# Mutating a nanobody against HisH

The target is HisH from Cyanidium caldarium, a subunit of the histidine biosynthesis enzyme imidazole glycerol phosphate synthase.

Target sequence: MKNIGIINCGMGNLHSVSNAISNIGFNPVIINASKDLVSFACSALVLPGVGSFDLAIDRLEKKNLIEPVKLWIQEDRPFVGICLGLQLLFEGSDEGSKPGLKIFNGYVSQFKHSLVKKVPHMGWNKLYFNRFNTIDNLVPHYFHYDLQPWAYFVHSYYIEPKDCYTFNTTSLTFYGKQKIVSSISYNNILATQFHPEKSGLFGLFILKRFLSSY

Starting nanobody (VHH): EVQLVESGGGLVQAGGSLRLFCAASGFTFSSYAMAWLRQAPGKRREWVALINTGGETDYADSVKDRFTISRDNAKNTVSLQMNSLKPEDTAIYFCAAEVWYEGSYVYTDYWGQGTQVTVSS

Numbering runs sequentially along each chain, without an antibody scheme. The site on HisH centers on the strand from Lys126 to Phe129 and the following loop, Asn130 to Asn133. Nearby strands contribute Leu172, Phe174 and Lys179, among others.

All structures and binding outcomes here are a computer model's predictions, not measurements. Each mutant is built on and compared with the reference, the best design so far. The first reference is the starting nanobody, which the model cannot place reliably on HisH.

## Y101F

What happens when the binder's CDR3 loses the hydroxyl of Tyr101?

Prediction: The mutant scores as poorly as the reference. Neither has a dependable binding position, so there are no contacts to compare. The mutation is not kept.

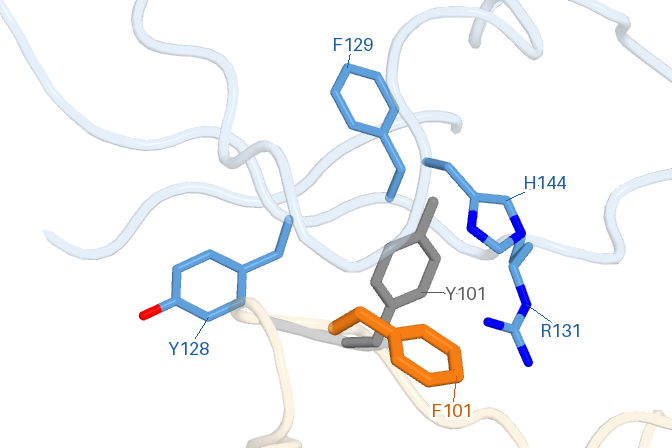
Y101F near target Tyr128, Phe129, Arg131 and His144, with the old side chain gray, the new one orange and target residues blue. The close-ups each come from a single predicted structure, whose polar contacts are dashed; only those that persist from model to model count as bonds in the text.

## E102N and G103S

What if CDR3 trades a negative charge for an amide, and a flexible glycine for serine?

Prediction: The result is just as poor. The nanobody's placement remains uncertain, and the reference stands.

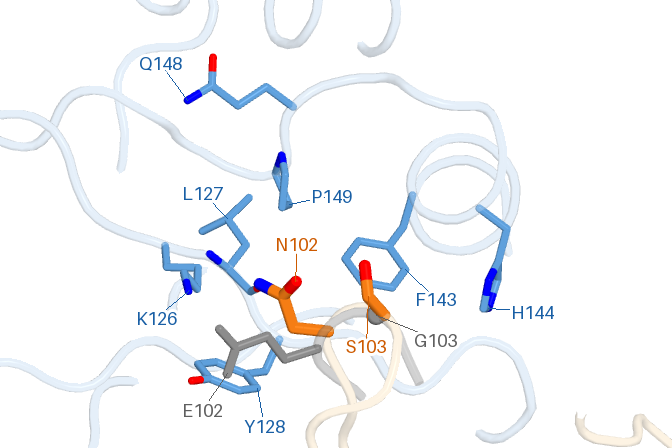
E102N and G103S, with target residues including Lys126, Leu127 and Tyr128.

## Y32H and A33F

How does the binder fare with histidine and a bulky phenylalanine in CDR1?

Prediction: It scores level with the reference. No credible complex emerges, and both mutations are set aside.

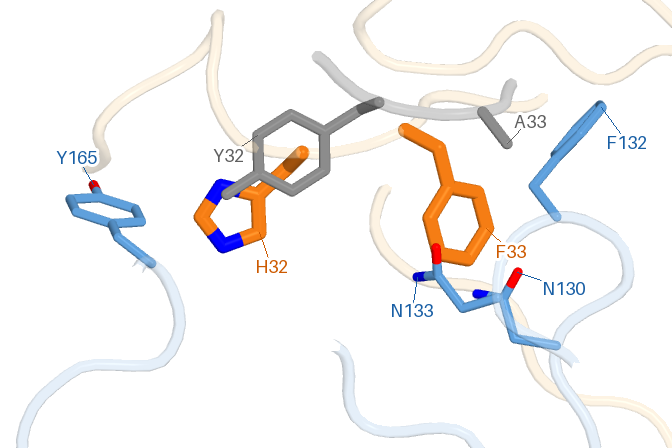
A33F and Y32H beside target Asn130, Phe132, Asn133 and Tyr165.

## L50M and Y105E

What comes of a flexible methionine in CDR2 and an acidic glutamate in CDR3?

Prediction: Modelled binding stays equally poor, again without a trustworthy interface to interpret. The starting nanobody remains the reference.

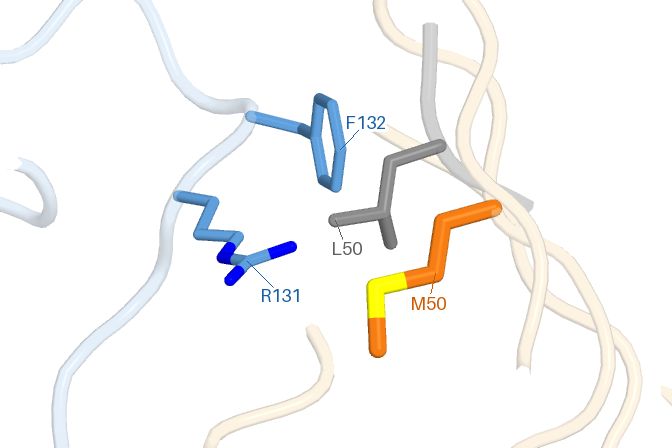
L50M beside target Arg131 and Phe132.

## Y101F and E102T

What if phenylalanine at CDR3 position 101 is paired with threonine at 102?

Prediction: The mutant scores far above the reference. The previously unplaced nanobody now has a defined interface. Its Phe101 forms a backbone-to-backbone hydrogen bond with target Phe129 and rests against Arg131. Its Thr102 hydrogen-bonds to the backbone of target Leu127 and lies against Tyr128.

Y101F alone made no difference, so E102T is needed here, though whether it would suffice is untested. Threonine's branched side chain favors an extended backbone and may help CDR3 align with the target strand. Simply removing the charge seems insufficient, since asparagine did not help alongside G103S. Both mutations enter the reference.

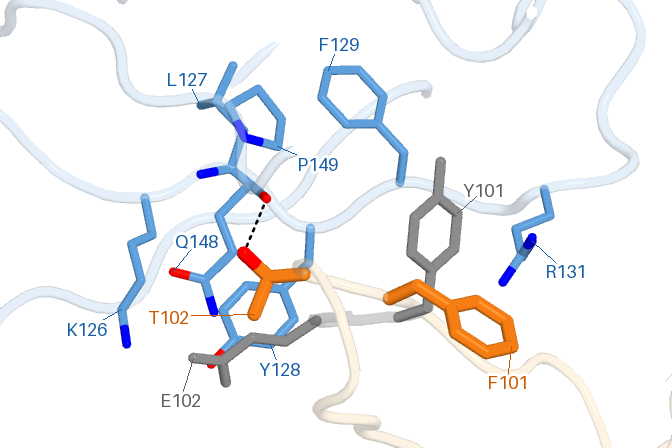
Y101F and E102T, with target residues including Leu127, Tyr128, Phe129 and Arg131.

## L50D, I51Y, N52I and Y107N

What follows from rewriting three consecutive CDR2 residues and replacing a CDR3 tyrosine with asparagine?

Prediction: Predicted affinity decreases sharply, and the model no longer settles on a placement. In the reference, binder Leu50 sits against target Arg131 and Phe132, while binder Asn52 and, marginally, Ile51 also meet Phe132. Binder Tyr107 covers target Tyr128, Leu172, Phe174 and Lys179.

Putting a charge beside Phe132 or removing the broad tyrosine ring could each spoil nonpolar packing, but the four effects cannot be separated. None is kept.

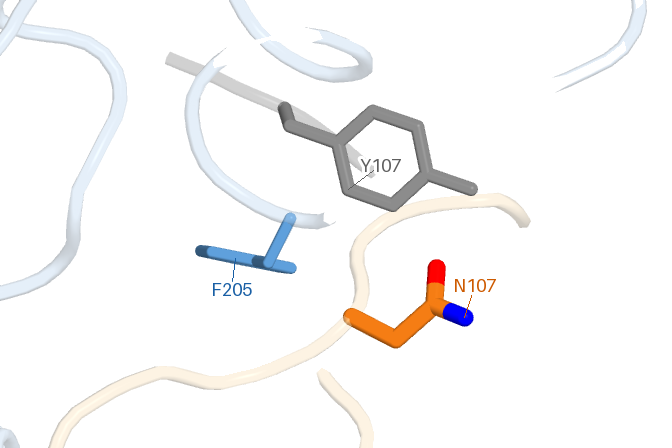
Y107N with target Phe205, the old binder superimposed on the new pose.

## Y32H, A33F, L50M and V106F

How does the reference respond to mutations across all three CDRs?

Prediction: The mutant is predicted to bind slightly more tightly. Where binder Ala33 only grazed target Phe132, Phe33 fits against Asn130, Phe132 and Asn133. Binder Met50 preserves leucine's contacts with Arg131 and Phe132, and binder Glu56 now reaches Phe132 too. The binder's His32 gains a faint contact with target Tyr165, while position 106 still has no lasting partner.

Fuller packing around the target loop is a plausible cause, although no mutation is isolated. Three of these did nothing for the starting nanobody, so they may need CDR3 anchored first. All four carry forward.

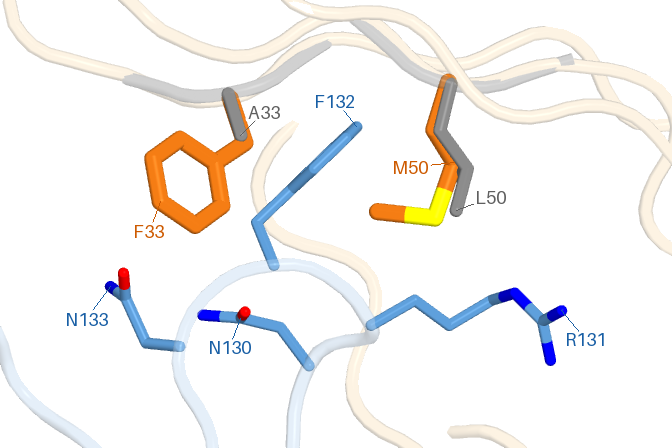
L50M and A33F with target Asn130, Arg131, Phe132 and Asn133, the old binder superimposed on the new pose.

## E56Y, S104D and Y105E

What if CDR2 gains a ring while CDR3 gains two acids?

Prediction: Predicted affinity is essentially unchanged. Binder Glu105 forms a salt bridge with target Lys126, replacing tyrosine's glancing contact with Gln148. However, binder position 104 loses its backbone hydrogen bond to target Asp146, and binder Tyr56 touches Phe132 less than glutamate did. Gains and losses may cancel, or all may be minor. The reference stays.

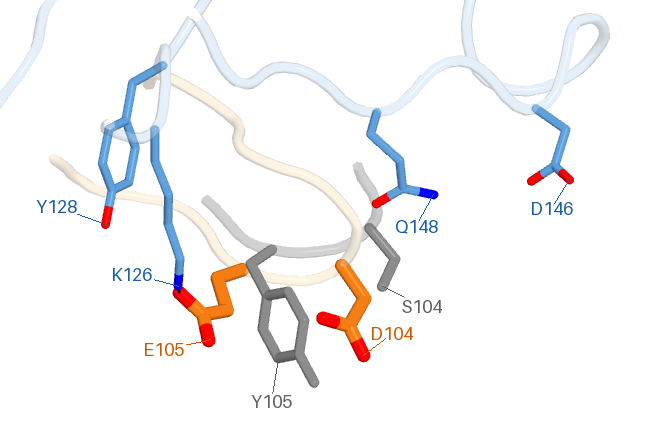
Y105E and S104D near target Lys126, Tyr128, Asp146 and Gln148.

## E56Y and Y105E

What do these two mutations do with the binder's Ser104 left in place?

Prediction: The mutant again scores about level with the reference. Binder Glu105 pairs with target Lys126 and also hydrogen-bonds to Gln148, while binder Tyr56 still only skims Phe132. S104D therefore does not seem to have masked a benefit. Neither mutation is adopted.

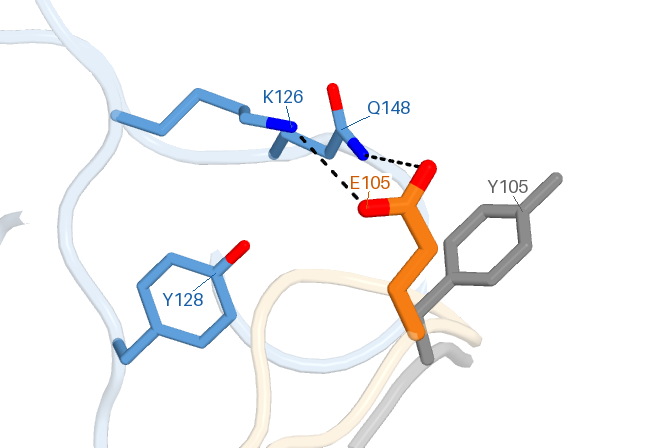
Y105E near target Lys126, Tyr128 and Gln148.

## S31D, A97V and Y105E

What happens when Y105E comes with an aspartate in CDR1 and a valine at the base of CDR3?

Prediction: The combination is predicted to strengthen binding. Binder Glu105 again exchanges a light touch on target Gln148 for the Lys126 salt bridge. Binder Asp31 lies against target Tyr165 as serine did, and position 97 has no stable target contact before or after.

The same bridge appeared twice without a net gain, so it cannot simply take the credit. Valine might support the loop from within, but the contacts leave the cause open. This mutant becomes the reference.

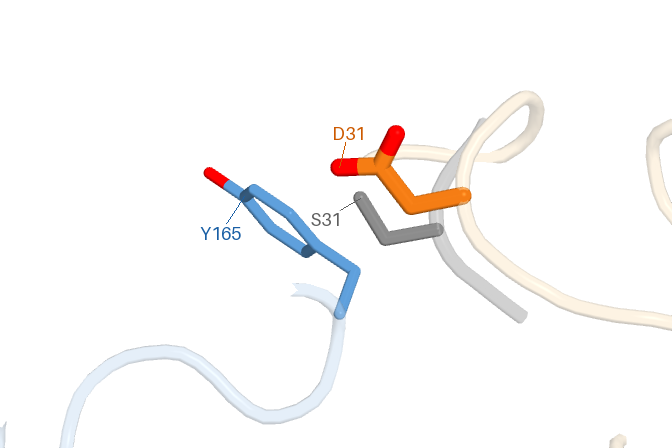
S31D beside target Tyr165.

## V97T and E105D

What if binder position 97 becomes polar and the acid at 105 is shortened?

Prediction: Predicted affinity increases. Yet the shorter Asp105 loses the salt bridge to target Lys126, and Thr97, like valine, has no regular target partner. Packing also lapses between binder Asp31 and target Tyr165, and between binder Asp58 and target Arg131.

The gain is a backbone hydrogen bond from binder Val99 to target Asn130. CDR3 may be seated better, though neither mutation is tested alone. Both are kept.

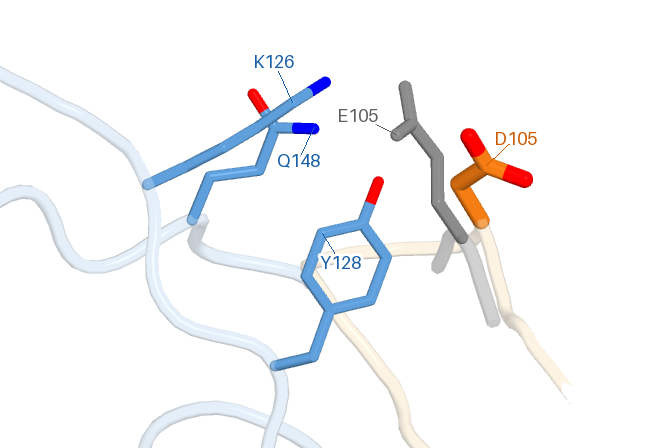
E105D near target Lys126, Tyr128 and Gln148.

## S104K

What does a long, positive side chain do at CDR3 position 104?

Prediction: Computed binding hardly moves. Ser104 has no persistent contact in this reference, whereas Lys104 leans on target Asp146, and binder Asp31 regains target Tyr165. The opposite charges form no salt bridge, and the extra packing appears to count for little. Serine stays.

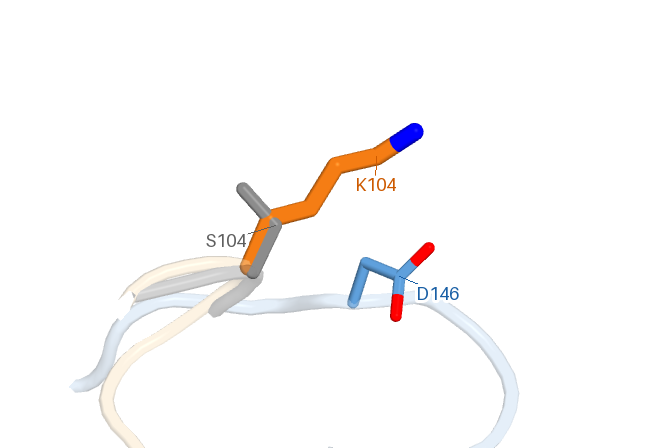
S104K beside target Asp146.

## D31S and D105E

What if the binder returns to serine at 31 and glutamate at 105?

Prediction: The mutant scores about the same as the reference. Glu105 restores the salt bridge with target Lys126, while Ser31 gives up aspartate's slight contact with target Cys164. Once more the bridge brings no net advantage, which hints that V97T mattered more than E105D in their joint gain. The reference is retained.

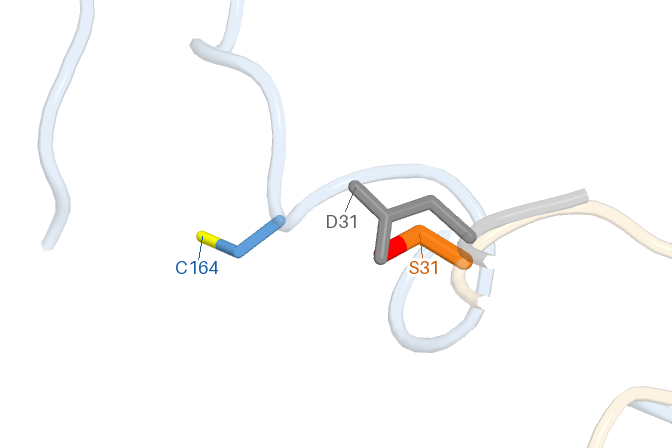
D31S beside target Cys164.

## V99I

How does a slightly larger branched side chain fare at CDR3 position 99?

Prediction: Expected affinity holds steady. Isoleucine makes the same backbone hydrogen bond to target Asn130 as valine, consistent with a contact that has no use for the extra carbon. Valine stays.

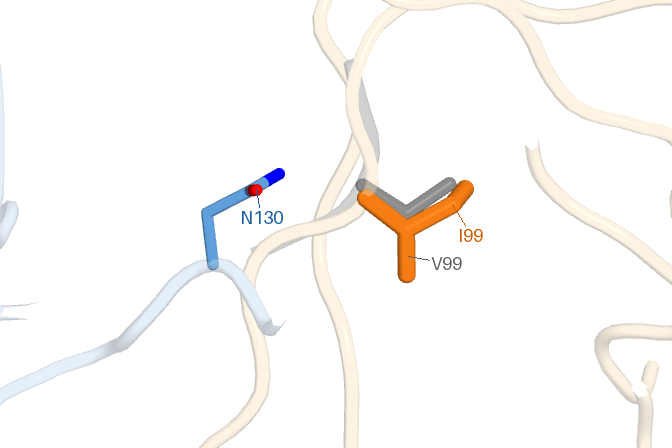
V99I beside target Asn130.

## The resulting design

The best design is the reference produced by V97T and E105D. Relative to the start, it carries S31D, Y32H, A33F, L50M, A97T, Y101F, E102T, Y105D and V106F. It scores far above the starting nanobody, although confidence in its modelled interface is only moderate.

Final sequence: EVQLVESGGGLVQAGGSLRLFCAASGFTFSDHFMAWLRQAPGKRREWVAMINTGGETDYADSVKDRFTISRDNAKNTVSLQMNSLKPEDTAIYFCATEVWFTGSDFYTDYWGQGTQVTVSS

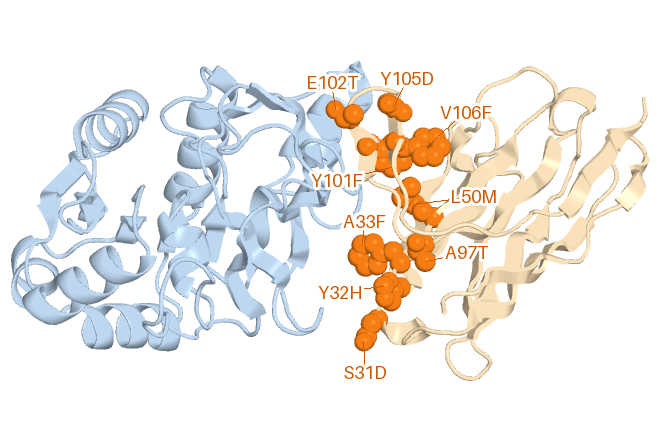
The whole final complex, with HisH pale blue, the nanobody pale orange and side chains that differ from the start as orange spheres.

## What HisH wants from a binder

Above all, the predictions favor a CDR3 that hydrogen-bonds along the target's Leu127 to Asn130 stretch. Threonine at binder position 102, paired with Phe101, has the strongest support, and either valine or isoleucine serves at 99. Large aromatics cover the adjoining surface: binder Trp100 spans target Tyr128 to Asn130 and reaches Leu172, while binder Tyr107 meets Tyr128, Phe174 and Lys179.

Around target Arg131 and Phe132, the favored design offers mostly uncharged packing from Phe33, Trp47, Met50 and Asn52. Its Asp58 and Asp109 form salt bridges with target Arg131 and Lys179 respectively, though neither is tested by mutation.

The predictions argue against keeping glutamate at 102, and against rewriting positions 50 to 52 while removing the ring at 107. They show no clear reward for reaching target Lys126 or Asp146, so backbone pairing and close packing deserve priority over extra charges at binder positions 104 and 105.